# Shaping a minibinder against the antitoxin HicB

The binder covers a mixed surface on the antitoxin HicB: strands and loops with exposed nonpolar side chains, a neighbouring helix bearing aromatic rings, and acidic residues around them. The starting design is a helical minibinder of 68 residues. Nothing here is measured in a laboratory; both the structures and the effects of mutations are computed.

Target sequence: MRYPVTLTPAPEGGYMVSFVDIPEALTQGETVAEAMEAAKDALLTAFDFYFEDNELIPLPSPLNSHDHFIEVPLSVASKVLLLNAFLQSEITQQELARRIGKPKQEITRLFNLHHATKIDAVQLAAKALGKELSLVMV

Starting binder sequence: SLEEPFRRMFEALRRNPRRAVRFLYRGLRSGGITERVFDELLAAFDEQMDEDEESIPVRRLLRRLARQ

This is the structural model for those sequences.
Amino acid sequence: MRYPVTLTPAPEGGYMVSFVDIPEALTQGETVAEAMEAAKDALLTAFDFYFEDNELIPLPSPLNSHDHFIEVPLSVASKVLLLNAFLQSEITQQELARRIGKPKQEITRLFNLHHATKIDAVQLAAKALGKELSLVMV
Amino acid sequence: SLEEPFRRMFEALRRNPRRAVRFLYRGLRSGGITERVFDELLAAFDEQMDEDEESIPVRRLLRRLARQ
């Protein structure tokens, strides 16, 4: 899961960071390396806001040759995919909890990026939504 | 030129003004967006969106942020 990053030279020096897929994720860095670190932080912060708002997270556009990008950590990426599948199912967290046989509080944790979640728990929730996570080695 | 990043932020402000303003506020507090860039964004927003009734609440929120 790789989001394209646009670095635009700022008038005062340094770079403005923007994302074609996440328009509110705007930030700056003095160097390319610092701008890319700020880009990662901005993207993960934007994801936190989408989770809080219960809104679909835009998935990344295709990368062009030589594009800068942020690789989303796999633990975060799995929860992003789960959030979108959950919102598209149009069921409640209470209903999801019932399908899995877990308390609602455990379901709430699935949709919080600051709680560590085992990958098998994400997969169980995905299957309850009629979806399945798969891994490929590339 | 910052024209394309600003255009994207204007789209975000129209679609979900609360989330976009929350992101700008975080940027200003953390230094992720400088006051100079924020002033340029505000000036560009006022120039391009002043006559749109839907932009009035967003403009008010941005001006409150600028005063903090």
């Amino acid at each position: 899961m790789r989001y394209p990053v646009t670095l635009t030279p700022a008038p005062e020096g340094g770079y403005m960071v923007s994302f074609v897929d996440i328009p509110e994720a705007l930030t700056q860095g003095e160097t390319v390396a610092e701008a890319m670190e700020a880009a990662k932080d901005a993207l993960l912060t934007a994801f936190d806001f989408y989770f809080e708002d219960n809104e679909l997270i835009p998935l990344p556009s295709p990368l062009n040759s030589h594009d800068h990008f942020i690789e989303v950590p796999l633990s975060v990426a799995s929860k992003v995919l789960l959030l979108n599948a959950f919102l598209q199912s149009e069921i409640t967290q209470q209903e999801l909890a019932r399908r899995i046989g877990k308390p609602k509080q455990e379901i709430t944790r699935l949709f919080n990026l600051h709680h560590a979640t085992k990958i098998d728990a994400v997969q169980l929730a995905a299957k309850a939504l009629g979806k399945e996570l798969s891994l490929v080695m590339v | 030129s910052l024209e394309e990043p600003f255009r994207r932020m204007f789209e975000a402000l129209r679609r979900n003004p609360r989330r976009a303003v929350r992101f700008l506020y975080r940027g200003l507090r953390s230094g992720g967006i400088t006051e100079r860039v924020f002033d340029e964004l505000l000036a560009a927003f006022d120039e391009q969106m002043d006559e749109d009734e839907e932009s009035i609440p967003v403009r008010r929120l941005l001006r409150r942020l600028a005063r903090q």

Each variant is made from the best design so far and compared with it. All mutations are in the binder.

## The N-terminus and the first two helices

The Arg8Leu variant is predicted to gain affinity. In helix 1, Arg8 lies against target Val20 and Pro23 and hydrogen-bonds to target Ser18. Leucine gives up the hydrogen bond but keeps the packing, which suggests that this nonpolar patch prefers an uncharged, hydrophobic partner. Leu8 is carried forward.

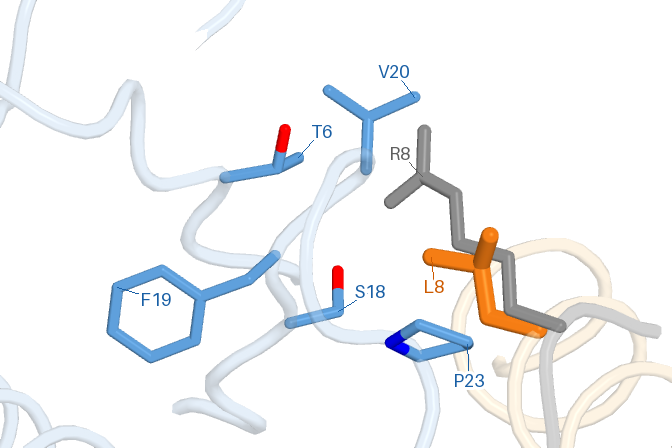
Arg8Leu near target Ser18, Val20 and Pro23, with the old side chain gray, the new one orange and target residues blue. In every panel, a dashed line is a polar contact in that particular model; the description keeps to bonds found in a majority of the models.

Predicted engagement of the target by the Leu2Phe + Met9Lys variant falls sharply. Beforehand, Leu2 in the N-terminal loop touches target Pro11 and Met16, and Met9 in helix 1 rests on target Glu24 and Leu26. The variant cannot be placed reliably, so its contacts are unknown. A bulky ring or a charge beside target Leu26 could be responsible, and neither mutation is kept.

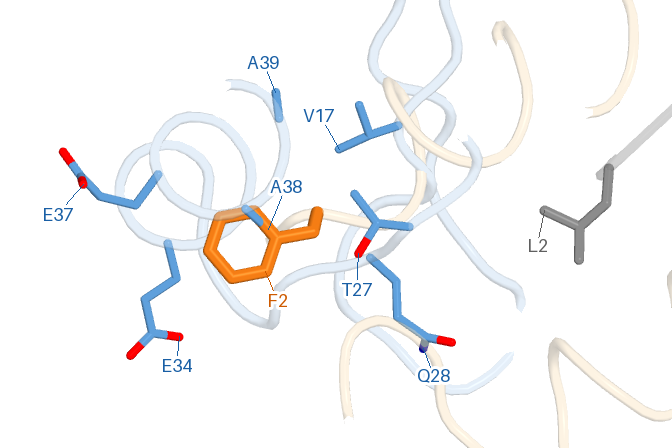
Leu2Phe, with the variant laid onto the earlier design's pose and target Val17, Thr27, Gln28 and Glu34 among the residues drawn.

With Phe23Tyr + Val58Ile, predicted binding improves over the best design so far. Phe23 in helix 2 sits between the target loop (Glu24, Ala25, Leu26) and the target helix (Ala42, Thr45, Ala46, Phe49). Tyrosine preserves this packing and adds a hydrogen bond to the backbone of target Leu26, while binder Glu4 gains hydrogen bonds to target Thr6 and Ser18. Position 58 in helix 4 has no stable target contact before or after, so tyrosine is the likelier cause, although it is not tested alone. Both mutations are carried forward.

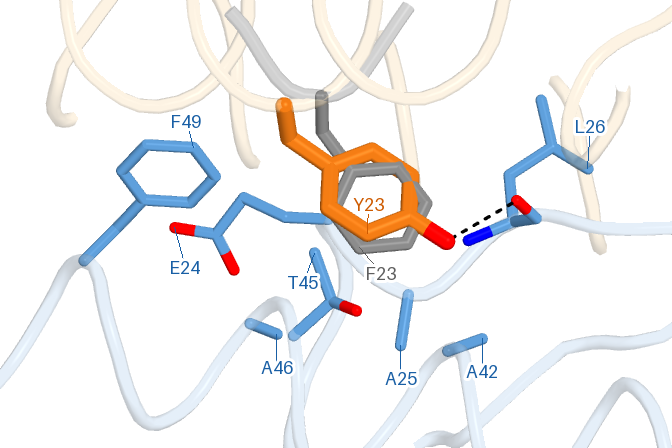
Phe23Tyr among target Glu24, Ala25, Leu26, Ala42, Thr45, Ala46 and Phe49.

## Contacts along the target's strands and loops

Variant Val37Thr, assessed against the target, shows essentially no change in predicted affinity. Val37 in helix 3 leans on target Gln28, whereas the similarly sized threonine hydrogen-bonds to it and touches target Met16. Binder Glu4 loses its hydrogen bonds, perhaps offsetting the new one. Val37 stays.

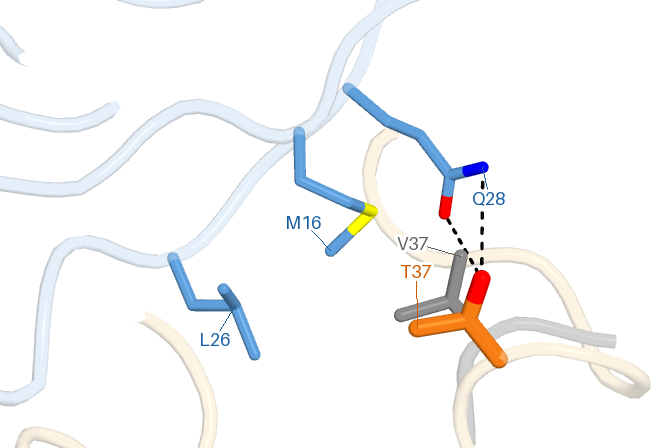
Val37Thr beside target Met16, Leu26 and Gln28.

Binding is evaluated for Leu8Arg + Gly32Ala, which is predicted to hurt it severely. Leu8 covers target Val20 and Pro23, and Gly32, in the loop after helix 2, hydrogen-bonds through its backbone to target Thr27 and Gln28. No dependable bound structure emerges for the variant, which is dropped. The return of arginine is a plausible cause given the earlier result at position 8, but this pair cannot separate the two mutations.

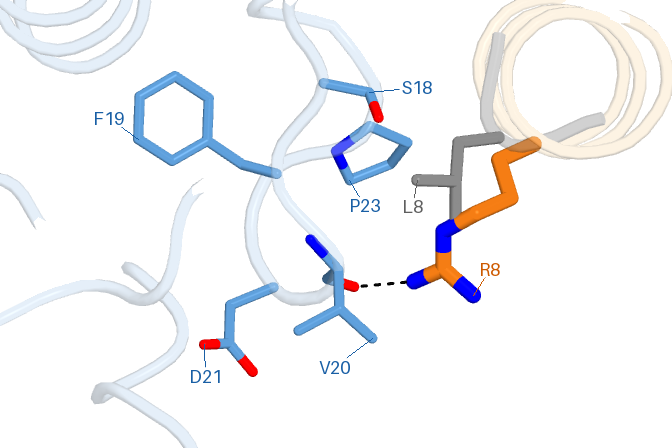
Leu8Arg, from the pair with Gly32Ala, near target Ser18, Val20, Asp21 and Pro23.

The Gly32Ala + Asp52Thr variant is expected to keep its affinity. Alanine retains the backbone hydrogen bonds to target Thr27 and Gln28, although binder Ile33 loses contact with target Leu26. Binder loop position 52 forms no lasting contact with the target as either residue. The pair is not adopted.

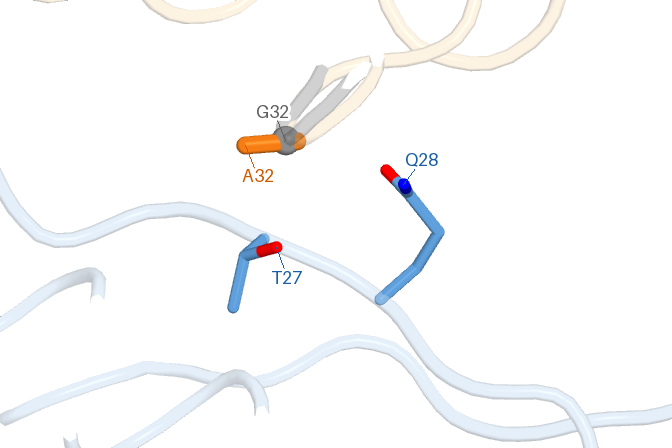
Gly32Ala, from the pair with Asp52Thr, beside target Thr27 and Gln28.

Modelled engagement by the Gly32Ala + Leu61Glu variant is about unchanged. Ala32 again holds target Thr27 and Gln28 through its backbone, while binder Gly31 loses its hydrogen bond to target Gln28 and binder Ile33 leaves target Leu26. Position 61 in helix 4 has no consistent target contact, which may be why a charge is tolerated there. Neither mutation is retained.

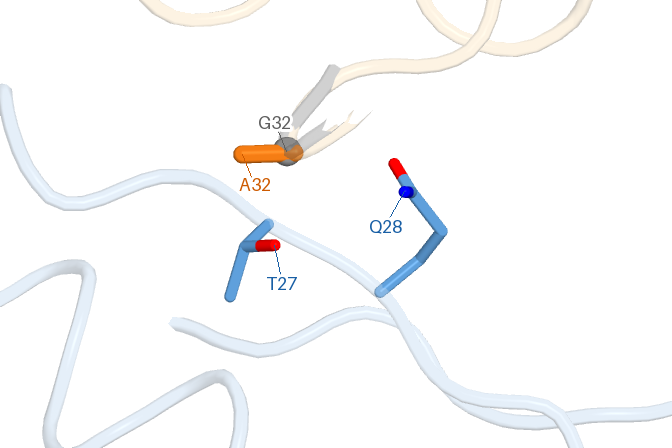
Gly32Ala, from the pair with Leu61Glu, beside target Thr27 and Gln28.

With Leu8Arg + Val37Thr, predicted binding deteriorates relative to the best design so far. Arg8 still lies on target Val20 and Pro23, and Thr37 again touches target Met16 and hydrogen-bonds to target Gln28. Binder Glu4 and Gly31 lose their hydrogen bonds to the target. Since Val37Thr alone is neutral, arginine is the more probable cause, and the pair is discarded.

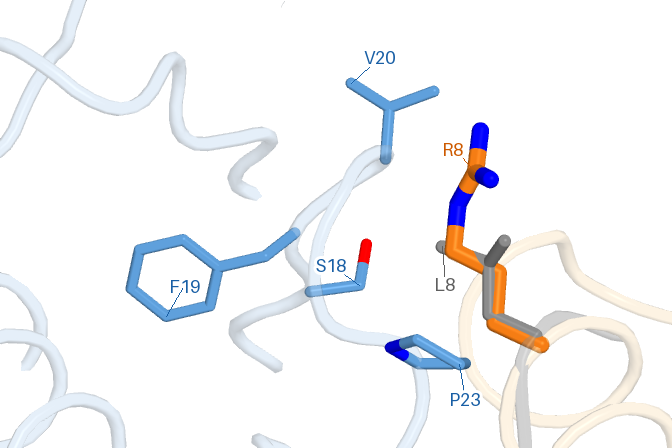
Leu8Arg, from the pair with Val37Thr, near target Ser18, Val20 and Pro23.

Variant Leu8Arg, assessed alone, shows a large loss in predicted affinity. With the leucine removed from target Val20 and Pro23, the binder has no trustworthy placement. This isolates position 8 and supports the inference that the patch favors a hydrophobic side chain over a long, charged one. Leu8 stays.

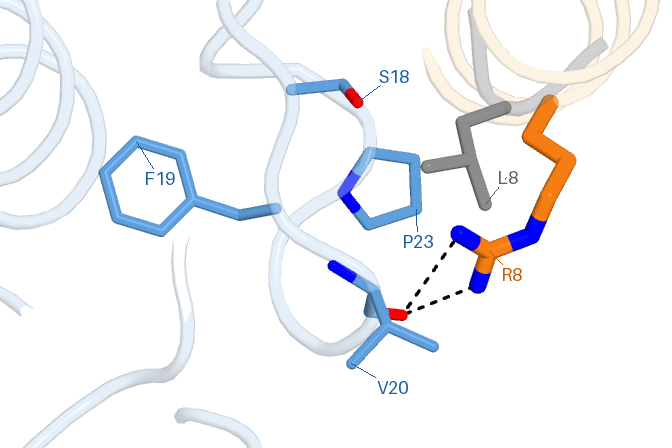
Leu8Arg as a single mutation, near target Ser18, Phe19, Val20 and Pro23.

Binding is computed for Glu40Gln, which neither helps nor hurts. Glu40 in helix 3 sits close to the like charge of target Glu12, while neutral glutamine only grazes target Glu12 and Met16. The repulsion it removes apparently costs little, and Glu40 remains.

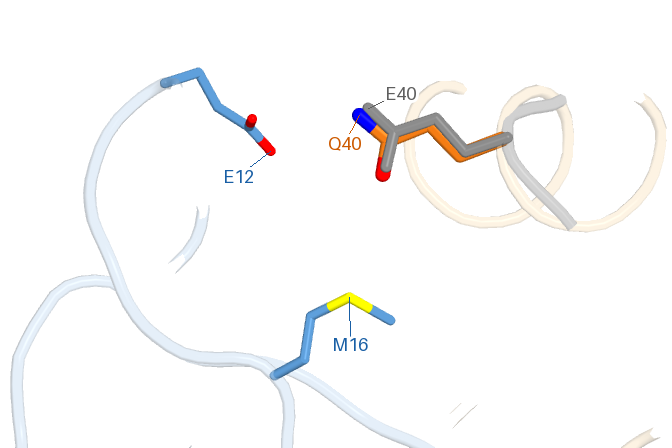
Glu40Gln near target Glu12 and Met16.

The Gly32Ala + Glu40Gln variant keeps its predicted affinity. Ala32 preserves the backbone hydrogen bonds, and Gln40 again makes only glancing contact. Binder Arg26 gains packing on target Thr45 and a salt bridge to target Asp48, while binder Ile33 slips off target Leu26. These exchanges bring no evident benefit, and the pair is set aside.

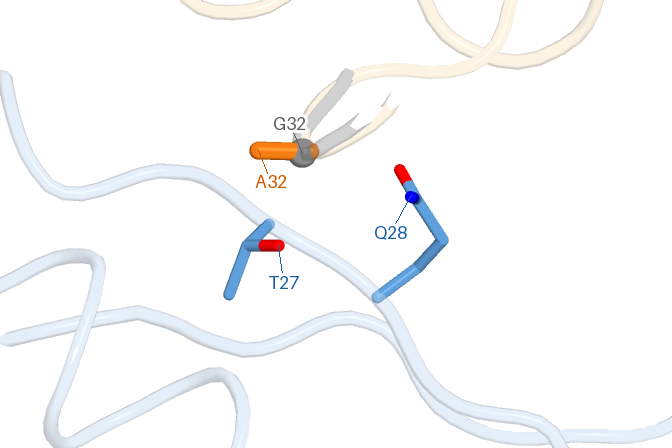
Gly32Ala, from the pair with Glu40Gln, beside target Thr27 and Gln28.

Predicted engagement by the Leu2Val variant stays at about the same level. In the best design so far, Leu2 has no stable target contact. The shorter valine touches target Met16, as does binder Val37, but binder Glu4 lets go of target Thr6 and Ser18. The gains and losses may cancel, and Leu2 is kept.

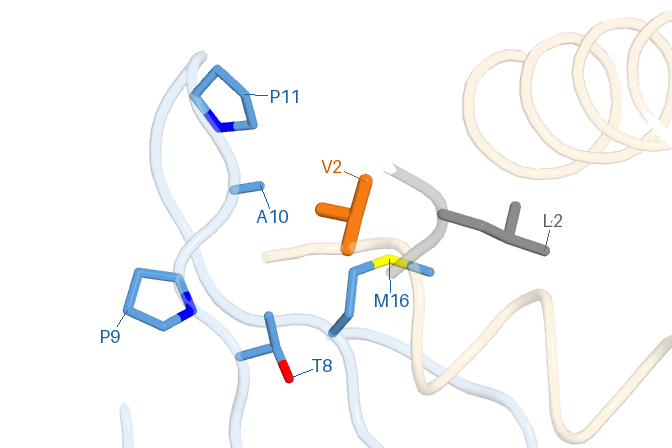
Leu2Val near target Thr8, Pro11 and Met16, with the old binder laid onto the new pose.

With Gly32Ala alone, predicted binding holds steady. The backbone hydrogen bonds to target Thr27 and Gln28 survive the added methyl group, and binder Ile33 once more loses target Leu26. Alanine is not adopted, but its neutrality points to arginine as the main cause of the loss with Leu8Arg + Gly32Ala.

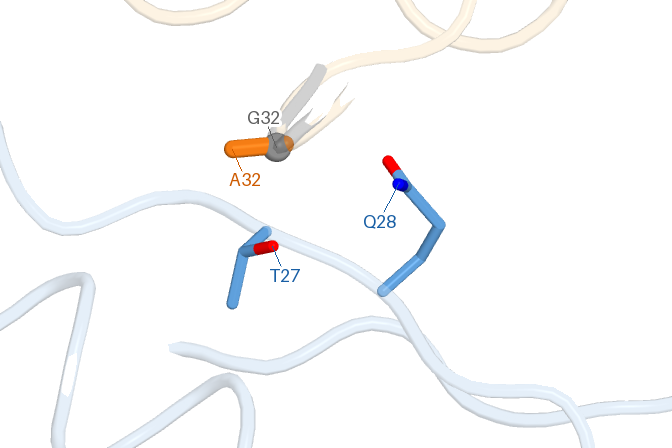
Gly32Ala as a single mutation, beside target Thr27 and Gln28.

## Helix 1 and the binder's loops

Variant Leu8Arg + Glu53Pro shows a large drop in computed affinity. Arg8 touches target Val20 and hydrogen-bonds to its backbone, but no longer covers target Pro23 as leucine does, and binder Glu4 loses its contacts. Binder loop position 53 makes no steady contact before or after. An effect of proline cannot be excluded, but Leu8Arg alone is enough for a loss of this size. Neither mutation is kept.

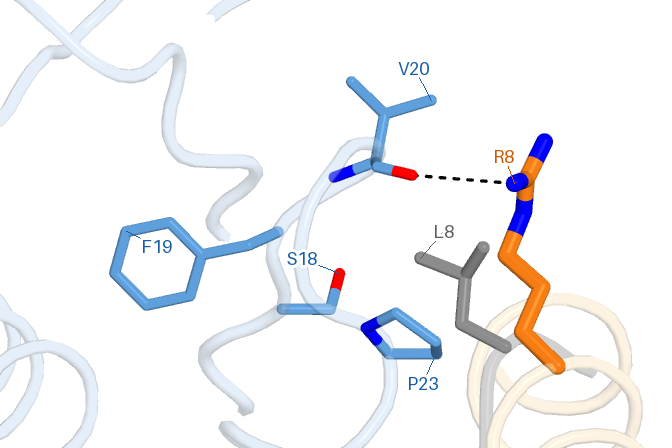
Leu8Arg, from the pair with Glu53Pro, near target Ser18, Val20 and Pro23.

Binding is modelled for Gly31Ala + Ile33Trp, which weakens it greatly. In the unmutated loop, the Gly31 backbone hydrogen-bonds to target Gln28 and Ile33 rests on target Leu26. The variant's position on the target is too uncertain to yield contacts. Alanine may restrict a turn that needs glycine, or tryptophan may be too large for the space. Both are dropped, with their effects unseparated.

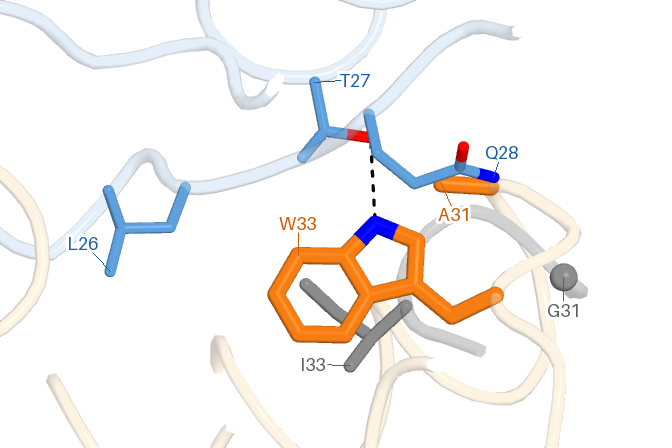
Gly31Ala + Ile33Trp near target Leu26, Thr27 and Gln28.

The Ala12Gln variant is predicted to lose much of its affinity. Ala12 in helix 1 fits against target Pro23 and Glu24. Glutamine keeps only the contact with target Glu24, and binder Glu4 detaches from target Thr6 and Ser18. A longer, polar side chain probably disturbs the close approach of the helix, so Ala12 stays.

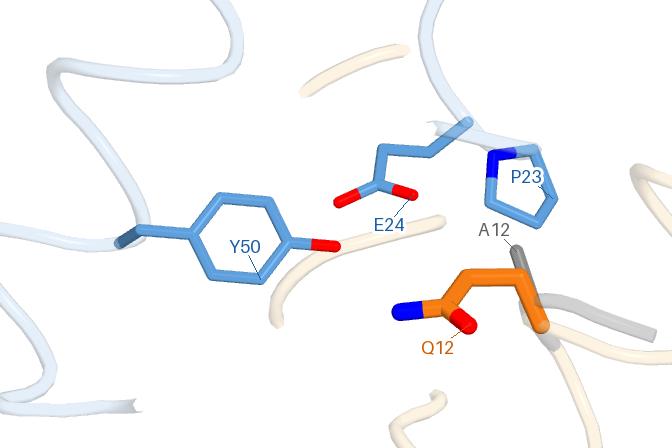
Ala12Gln near target Pro23, Glu24 and Tyr50.

Engagement by the Gly32Leu variant is predicted to be essentially unchanged. Leucine keeps the backbone hydrogen bonds at position 32 and reaches target Ala38, Asp41, Ala42 and Thr45. However, binder Gly31 and Thr34 lose their backbone hydrogen bonds to target Gln28, which may cancel the added packing. The mutation is not carried forward.

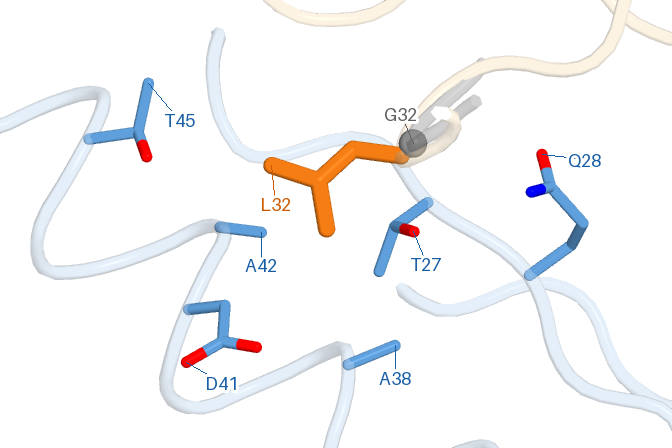
Gly32Leu with target Thr27, Gln28, Ala38, Asp41, Ala42 and Thr45.

With Ile33Val, computed binding remains level with the best design so far. Isoleucine packs against target Leu26, whereas the smaller valine only brushes target Leu26 and Gln28. Binder Val37 now touches target Leu26 and may compensate. Ile33 is retained.

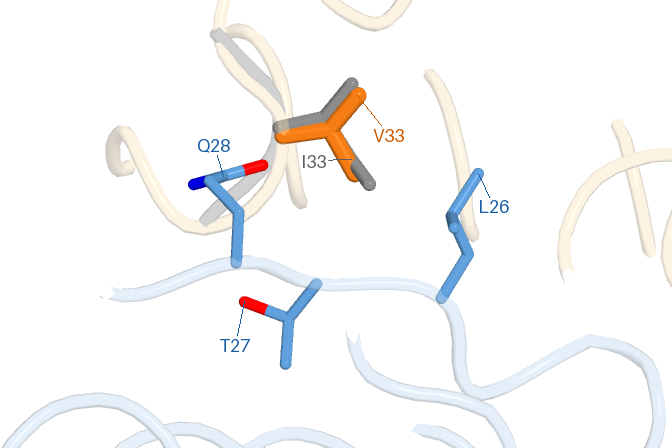
Ile33Val near target Leu26, Thr27 and Gln28.

Variant Ala12Leu, assessed against the target, shows a loss in predicted affinity. Leucine touches target Pro23 and Glu24 just as alanine does, so the local contacts do not explain the result, although binder Gly31 loses its hydrogen bond to target Gln28. Taken with Ala12Gln, it suggests that bulk is unwelcome here and polar bulk more so. Ala12 is kept.

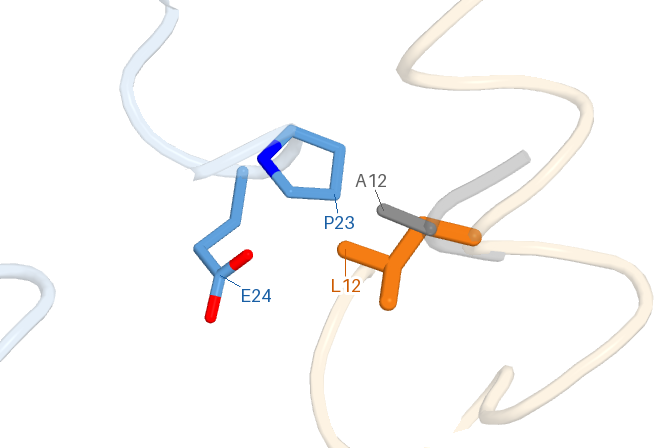
Ala12Leu against target Pro23 and Glu24.

## The interface as a whole

The best design overall is Arg8Leu + Phe23Tyr + Val58Ile. It is predicted to bind far better than the starting design, and its interface is modelled with confidence.

Final binder sequence: SLEEPFRLMFEALRRNPRRAVRYLYRGLRSGGITERVFDELLAAFDEQMDEDEESIPIRRLLRRLARQ

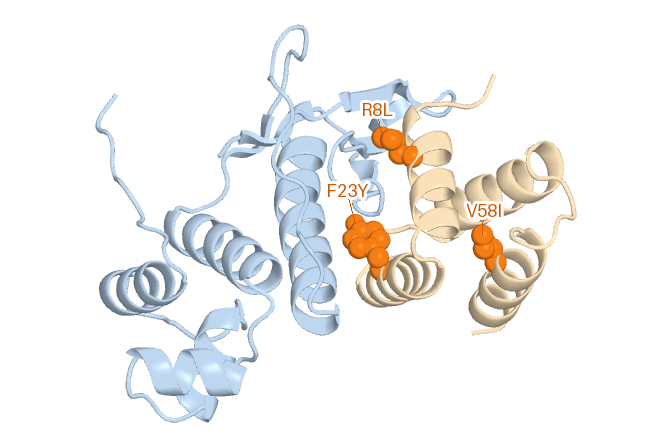
The whole final complex, with the target pale blue, the binder pale orange and the side chains from Arg8Leu + Phe23Tyr + Val58Ile as orange spheres.

The predictions favor a close, nonpolar fit between binder helix 1 and the target loop from Val20 to Leu26. The clearest preferences are leucine over arginine at binder position 8 and a small alanine at position 12, with Met9 packing alongside. At binder position 23, they favor an aromatic ring between the target's loop and helix, probably tyrosine for its hydrogen bond to the target Leu26 backbone, though that gain comes together with Val58Ile.

Polar contacts surround this core in the model. Binder Arg19 forms salt bridges with target Glu24, Asp53 and Glu55, binder Arg22 with target Glu52 and Asp53, and binder Arg36 with target Glu12, but no variant tests these arginines. The binder loop from Gly31 to Thr34 holds target Thr27 and Gln28 mainly through its backbone, and accepts alanine or leucine at position 32 and valine at position 33. Conservative changes at binder positions 2, 37 and 40 make little predicted difference.

The predictions argue against arginine at binder position 8 and larger side chains at position 12, and against Leu2Phe + Met9Lys and Gly31Ala + Ile33Trp as pairs. They favor matching each side chain's size and polarity to its patch of HicB over simply adding contacts.